# Mutating a minibinder against a DUF2247 family protein

The target was a DUF2247 family protein from Erysipelotrichaceae, or possibly one domain of it.

Target sequence: MLNYVYPLYKDFKFLEMIDFIQNWTWRELNIGLEIELINSVDVIEYSKSILQEGIQNFDLILDLAISEAVEDIKSKVQVLANLEKNEQTDVIMDKWRFAMLLQLYFKRDQYTNVYEKIAEIGADFNHPKDMDGLIYYFPSTGISIEKSWANYIKEQCKRFGIHCP

Starting binder sequence: QNALQQALEETFEEMRAMRRDGGNPNFAAAAAGPDDDDDDDDDRAYVLLFRLRRVLRQLLAARR

Predicted starting complex, target first:
């Protein structure tokens, strides 16, 4: 039985992030699919976006790119994931949480309840310590949530090798 | 330029439609080229895969 966190946060749009986070592994995508952060359509569109002449596993990725959403996409992703080196699940979950918080950061001016959404993500991931300064109902740290959020994003971009604006 | 991106999407859709219409081409096998077999589906799969690879190379060359 898989012991993954299934986030209650529902506003994440994976395809909006593929130009910003360009180093997804199939193991990471497999977990994202399992925890329902991404769906079969997301995987198909992602496969189309990365397909290049000479890419490793070209035939498997092409098969995904031309799949219909009703096909067993989970099994095809598992095949690709199983060809990769193991990754620690907690690091994969940290990267998905980062992706969610980065997208929310880009969109922060579109919401009246953005601090509640940050707290929802934090609760979904069992209150990780690196979000303590982001949670509006936690005691004040003397640093604004906005500044703490920007610092979190800067540190996670460095950790995962991602160039963020 | 959107022209290459549109060509890519049309190629994907043609390949998907070919599979949907009850063909079931093995595009991996088509990569070896057409054989002497009279199966017209293999020839179309070869042409579609060739077109896909050309568009992919053009997109890569346009990126800096």
């Amino acid at each position: 039985m898989l012991n993954y966190v299934y986030p209650l946060y529902k506003d994440f749009k994976f395809l909006e992030m593929i130009d910003f986070i360009q180093n997804w592994t199939w193991r990471e995508l497999n977990i994202g699919l399992e925890i329902e952060l991404i769906n079969s359509v997301d995987v198909i569109e992602y496969s189309k976006s990365i397909l290049q002449e000479g890419i490793q596993n070209f035939d498997l990725i092409l098969d995904l790119a031309i799949s219909e959403a009703v096909e067993d996409i989970k099994s095809k992703v598992q095949v690709l994931a199983n060809l990769e080196k193991n990754e620690q699940t907690d690091v994969i979950m940290d990267k998905w949480r980062f992706a969610m918080l980065l997208q929310l950061y880009f969109k922060r001016d579109q919401y009246t309840n953005v601090y509640e959404k940050i707290a929802e993500i934090g609760a979904d991931f069992n209150h990780p310590k690196d979000m303590d300064g982001l949670i509006y109902y936690f005691p004040s740290t003397g640093i604004s949530i906005e500044k703490s959020w920007a610092n979190y994003i800067k540190e996670q971009c460095k950790r995962f090798g991602i160039h963020c604006p | 330029q959107n022209a290459l991106q549109q060509a890519l999407e049309e190629t994907f859709e043609e390949m998907r439609a070919m599979r949907r219409d009850g063909g079931n081409p093995n595009f991996a096998a088509a990569a070896a080229g057409p054989d002497d077999d009279d199966d017209d589906d293999d020839d179309r799969a070869y042409v579609l895969l060739f077109r896909l690879r050309r568009v992919l190379r053009q997109l890569l060359a346009a990126r800096r």

All structures and binding effects described here were predicted by computation rather than measured.

## Trial 1: R16Q+R53K

Binder Arg16, in helix 1, hydrogen-bonded to the target's Ala65 backbone and touched Ile66 and Glu68, close to the like-charged Lys48. Binder Arg53, in helix 3, formed a salt bridge with target Glu53. For binding, R16Q+R53K was predicted to be detrimental. No reliable pose emerged to explain why. The starting design remained the parent sequence, meaning the best so far and the basis for the next trial.

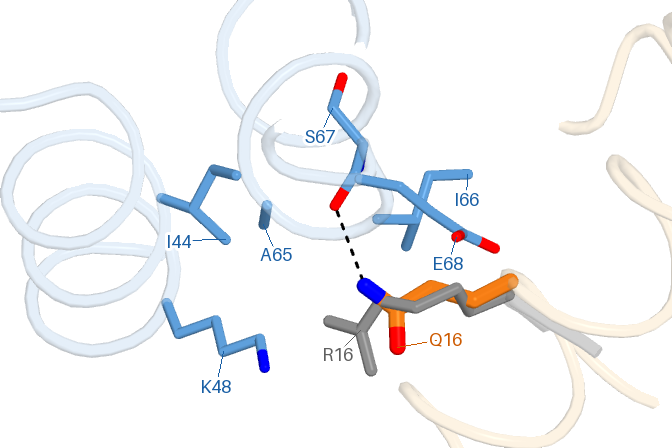
R16Q near target Lys48, Ala65, Ile66 and Glu68, with the old side chain gray, the new one orange and target residues blue. Throughout, dashed lines are the polar contacts of just the one model drawn; the text follows the consensus of the predictions, so the two can differ.

## Trial 2: F12L

Binder Phe12, in helix 1, rested against target Lys48, Leu51 and Ala65. Carrying F12L, the binder was expected to attach about as firmly. Leucine touched target Lys48 and Ile66, while binder Leu52 reached target Leu51, perhaps compensating for the missing ring. The mutation was not kept.

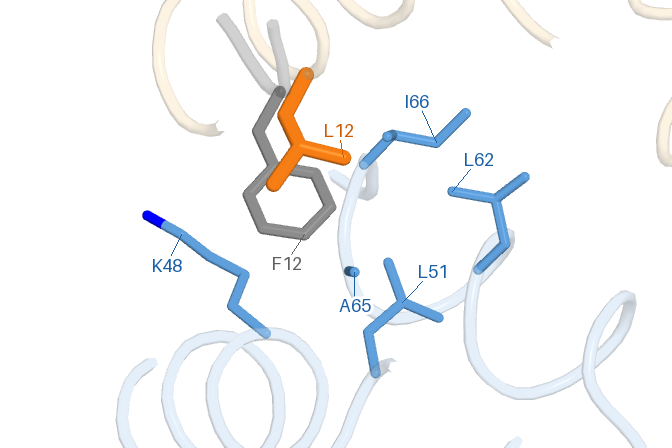
F12L among target Lys48, Leu51, Ala65 and Ile66.

## Trial 3: L8A+F12W+R16Y

Three helix 1 residues changed: Leu8, which had no stable target contact, and Phe12 and Arg16, which both met target Ala65. With L8A+F12W+R16Y, the modelled binder held the target less firmly and could not be placed with confidence. The bulky new rings may have crowded each other, but no single mutation could be blamed.

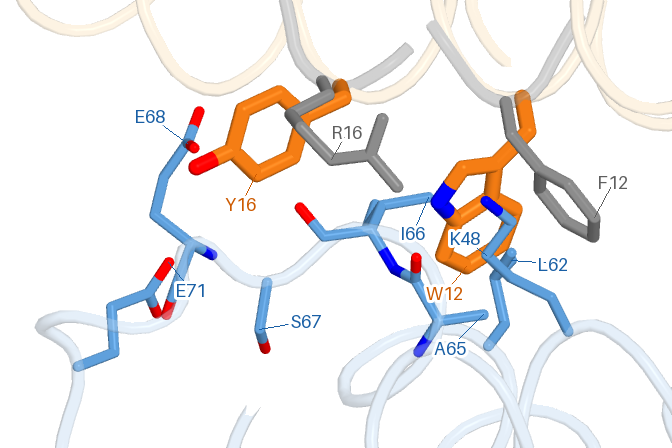
F12W and R16Y laid onto the parent's pose, near target Lys48, Ala65 and Ile66.

## Trial 4: R16T+R19K

Binder Arg19, one turn from Arg16, formed salt bridges with target Asp63 and Glu71, and both arginines touched target Ile66. R16T+R19K was computed to be detrimental to binding. The pose was uncertain, but since lysine kept the charge, the loss may have reflected arginine's reach at 19 or its removal at 16.

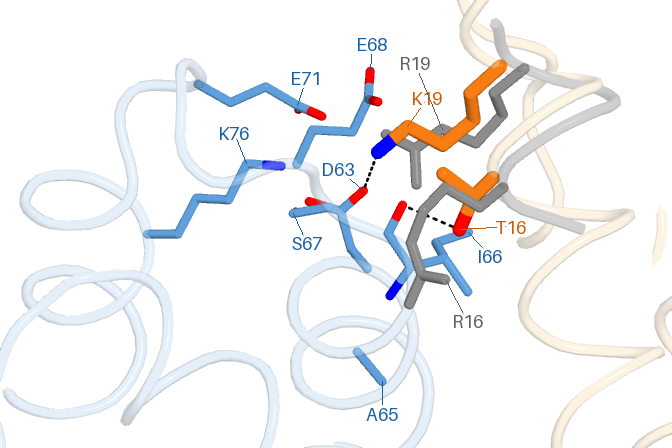
R16T and R19K near target Asp63, Ile66 and Glu71.

## Trial 5: R16N+R19Y

The same arginines, which flanked target Ile66, were both replaced with neutral residues. Carrying R16N+R19Y, the binder was predicted to attach less firmly. Again no dependable pose emerged, though losing positive charge beside an acidic patch was a plausible cause. The parent sequence stood.

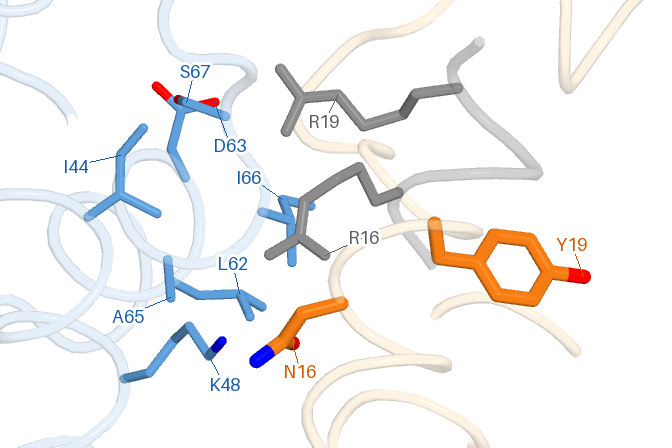
R16N and R19Y laid onto the parent's pose, near target Asp63, Ala65 and Ile66.

## Trial 6: Y46S+L60E

In binder helix 3, Tyr46 made no lasting target contact and Leu60 only grazed target Gln52. With Y46S+L60E, the modelled binder held the target more firmly, and this became the parent sequence. Ser46 stayed out of contact, while Glu60 lay against target Gln52 and hydrogen-bonded to the Glu53 backbone. That bond may have helped, although neither mutation was tested alone.

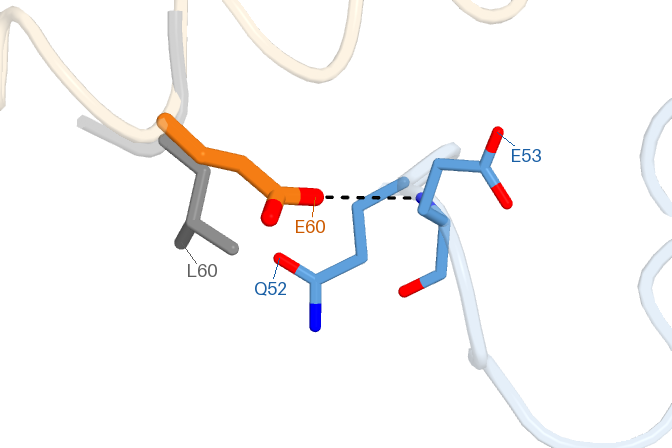
L60E beside target Gln52 and Glu53.

## Trial 7: L56D

Binder Leu56, in helix 3, nestled among target Leu51, Gln52 and Phe58. For binding, L56D was predicted to be severely detrimental, and it was discarded. No pose could be trusted, but pressing a carboxylate against this largely hydrophobic patch would probably strip away its water without offering a compensating charge.

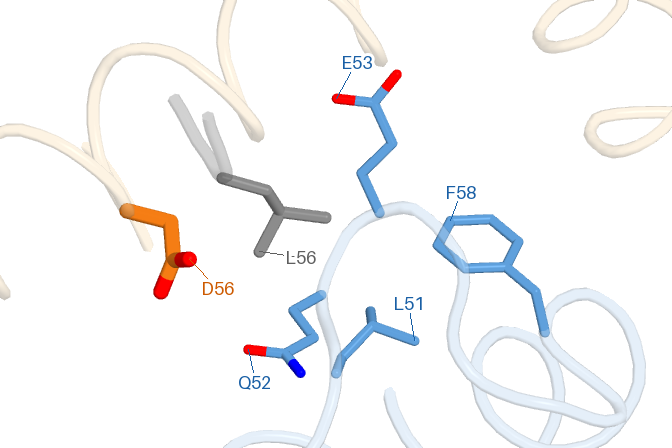
L56D among target Leu51, Gln52 and Phe58.

## Trial 8: R53K+R57H+E60A

Binder Arg53 and Arg57 both formed salt bridges with target Glu53, whose backbone bonded to binder Glu60. Arg53 also touched target Phe58. Carrying R53K+R57H+E60A, the binder was expected to attach more firmly, and all three mutations entered the parent sequence.

Lys53 kept the Phe58 contact, His57 touched and hydrogen-bonded to Glu53, and Ala60 made no stable contact. Histidine may have fitted this loop better, but its contribution was not isolated. Evidently neither the salt bridges nor the Glu60 bond was indispensable.

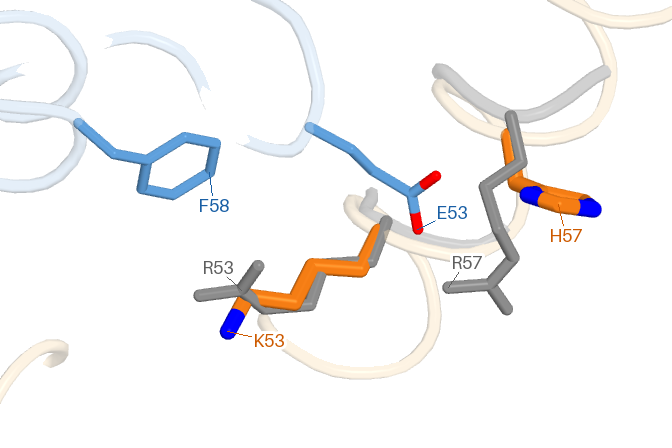
R53K and R57H beside target Glu53 and Phe58.

## Trial 9: A28Y

Binder Ala28, in helix 2, touched target Asp59. With A28Y, the modelled binder held the target about as firmly. Tyrosine kept that contact and added a hydrogen bond to target Asp63, which perhaps merely replaced bonds to water. Alanine stayed.

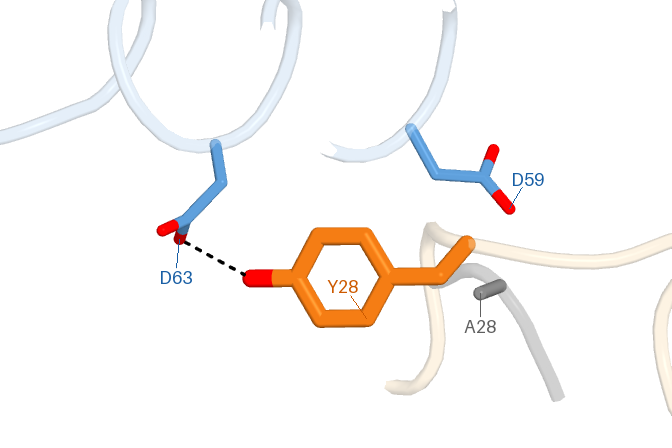
A28Y beside target Asp59 and Asp63.

## Trial 10: F27P

Binder Phe27, also in helix 2, leaned on target Ile66. F27P was computed to be detrimental to binding and was dropped. Proline made no lasting contact, although binder Asn26 gained contacts with target Asp59 and Leu62, and binder Ala29 with Asp59. These apparently could not offset the lost ring or proline's constraint on the backbone.

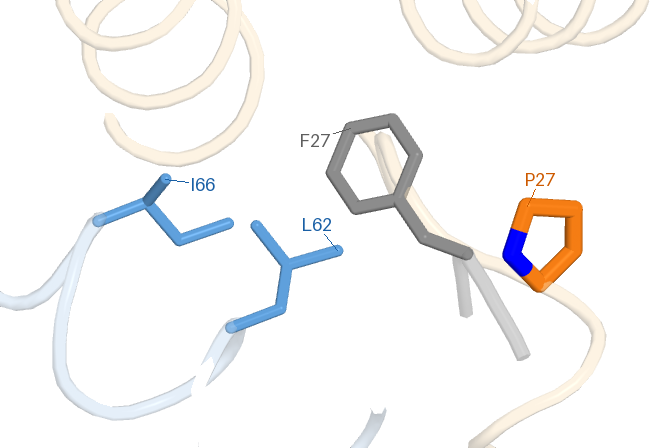
F27P near target Leu62 and Ile66.

## Trial 11: F12M

This trial returned to binder Phe12, which lay against target Lys48, Leu51 and Ala65. Carrying F12M, the binder was predicted to attach far less firmly. Methionine touched target Lys48 and Ile66, and binder Arg16 lost contact with target Glu68. The tolerated leucine had touched the same two residues in an earlier parent sequence, so the contacts did not explain so large a loss.

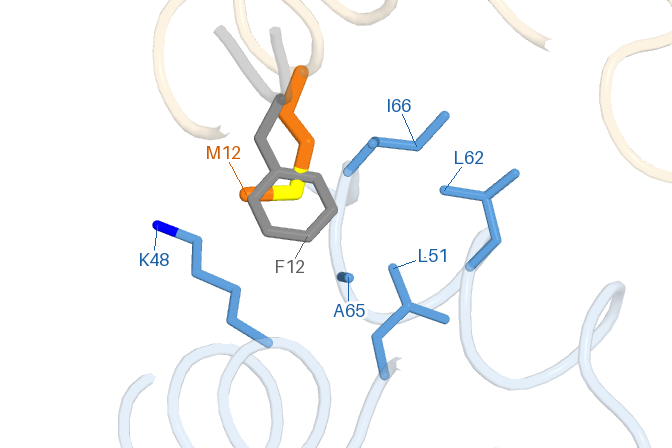
F12M among target Lys48, Leu51, Ala65 and Ile66.

## Trial 12: M15F+H57Y

Binder Met15, in helix 1, covered target Leu62 and Ile66, while binder His57 bonded to target Glu53. With M15F+H57Y, the modelled binder held the target much less firmly. Phe15 kept both contacts and binder Phe27 gained one with Leu62, but Tyr57 lost Glu53. That loss was a possible cause, as was the added bulk at 15. Neither mutation was kept.

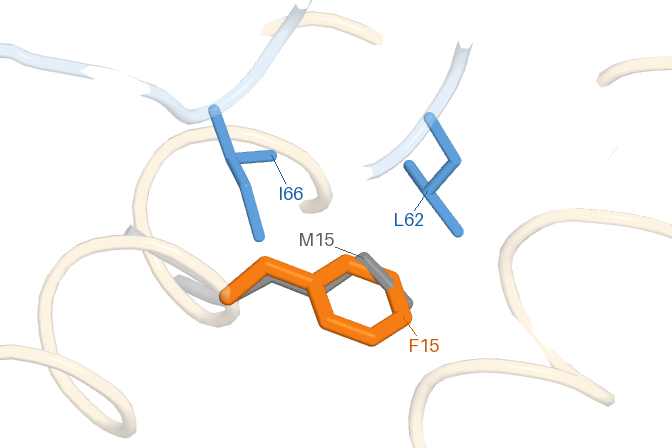
M15F beside target Leu62 and Ile66.

## Trial 13: K53Y

Binder Lys53 lay along target Phe58. For binding, K53Y was predicted to be roughly neutral. Tyrosine preserved the contact, and binder Leu52 gained one with target Leu51. Position 53 seemed to need a packing surface more than a charge. The parent sequence kept lysine.

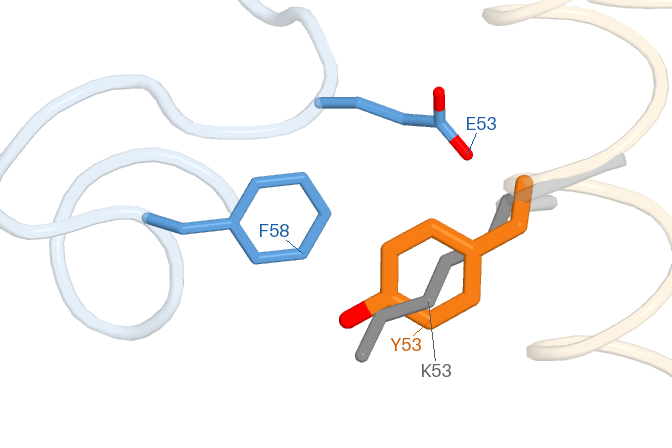
K53Y beside target Glu53 and Phe58.

## Trial 14: F12Y+L52Y

Binder Phe12 met target Lys48, Leu51 and Ala65, and binder Leu52, in helix 3, met target Leu62. Carrying F12Y+L52Y, the binder was expected to attach far less firmly. Tyr12 lost Ala65, while Tyr52 added target Phe58. Binder Met15, Arg16 and Leu56 lost target Leu62, Glu68 and Phe58, respectively, suggesting that one or both tyrosines displaced their neighbours.

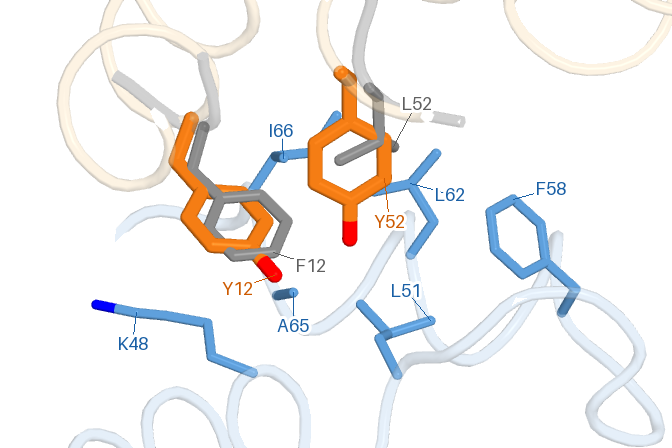
F12Y and L52Y among target Lys48, Leu51, Phe58 and Leu62.

## Trial 15: F12M+A28Q

Binder Phe12, beside target Leu51, changed together with binder Ala28, beside target Asp59. With F12M+A28Q, the modelled binder held the target much less firmly. Gln28 hydrogen-bonded to Asp59, but the contact changes of trial 11 recurred. Since F12M alone had caused a large predicted loss, it probably dominated here.

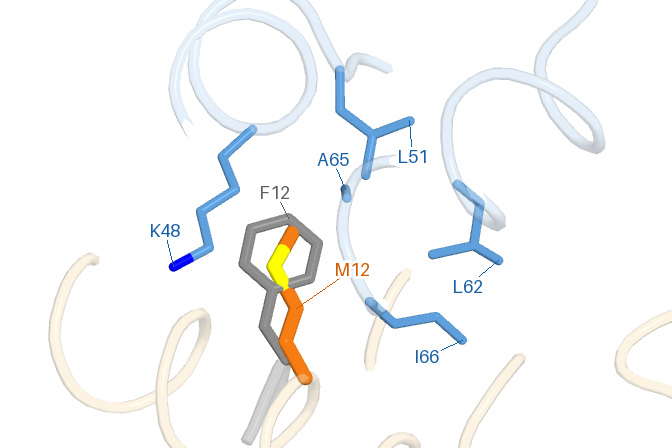
F12M near target Lys48, Leu51, Leu62 and Ile66.

## Trial 16: H57P

In the unchanged parent sequence, His57 touched and hydrogen-bonded to target Glu53. H57P was computed to be strongly detrimental to binding. Proline only brushed Glu53 and, lacking a backbone NH, probably also distorted helix 3. The result therefore could not show the value of the hydrogen bond alone.

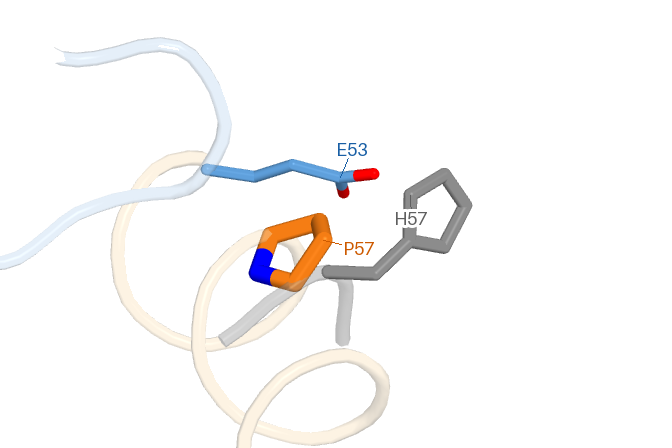
H57P beside target Glu53.

## Trial 17: L59R

Binder Leu59, in helix 3, had no stable target contact. Carrying L59R, the binder was predicted to attach more firmly, and the mutation was kept. Arg59 touched target Ser49 and hydrogen-bonded to the backbones of Lys48, Ser49 and Leu51. Arginine probably suited the carbonyls left exposed where this target helix ended.

Binder Arg63 also bonded to the Ser49 backbone, and binder Leu49 reached target Phe58. These gains apparently outweighed the packing that binder Met15, Arg16 and His57 lost with target Leu62, Glu68 and Glu53, respectively.

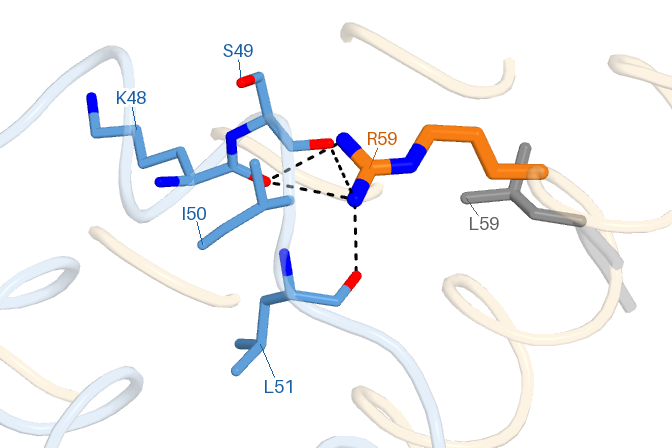
L59R beside target Lys48, Ser49 and Leu51.

## The final design and what the target wants

The best design carried Y46S+R53K+R57H+L59R+L60A. It was predicted to bind far better than the starting design, with a confidently modelled interface.

Final sequence: QNALQQALEETFEEMRAMRRDGGNPNFAAAAAGPDDDDDDDDDRASVLLFRLKRVLHQRAAARR

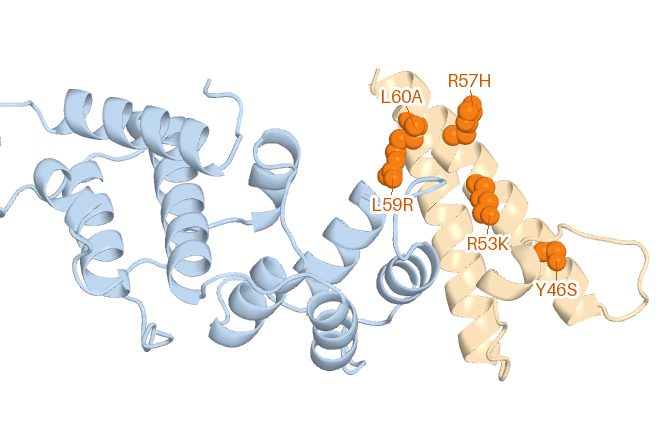
The final complex, with the target pale blue, the binder pale orange and side chains that differ from the start as orange spheres.

The predictions favored hydrophobic side chains over target Leu51, Phe58, Leu62, Ala65 and Ile66, supplied by binder Phe12, Met15, Phe27, Leu49, Leu52 and Leu56. Around this core, binder Arg19 paired with target Asp63 and Glu71. Binder Glu9 and Arg20, neither of them varied, paired with target Lys48 and Glu68, respectively. Binder Arg16, Arg59 and Arg63 bonded to the target backbone, with the clearest evidence of benefit at 59. Binder positions 28 and 53 tolerated tyrosine, and 60 needed no more than alanine.

The predictions disfavored aspartate at binder position 56, proline at 27 or 57, and methionine at 12, although leucine was tolerated there. Variants that replaced Arg16 or put larger aromatics at 12, 15 or 52 also fared worse, but those mutations were only tested in combinations.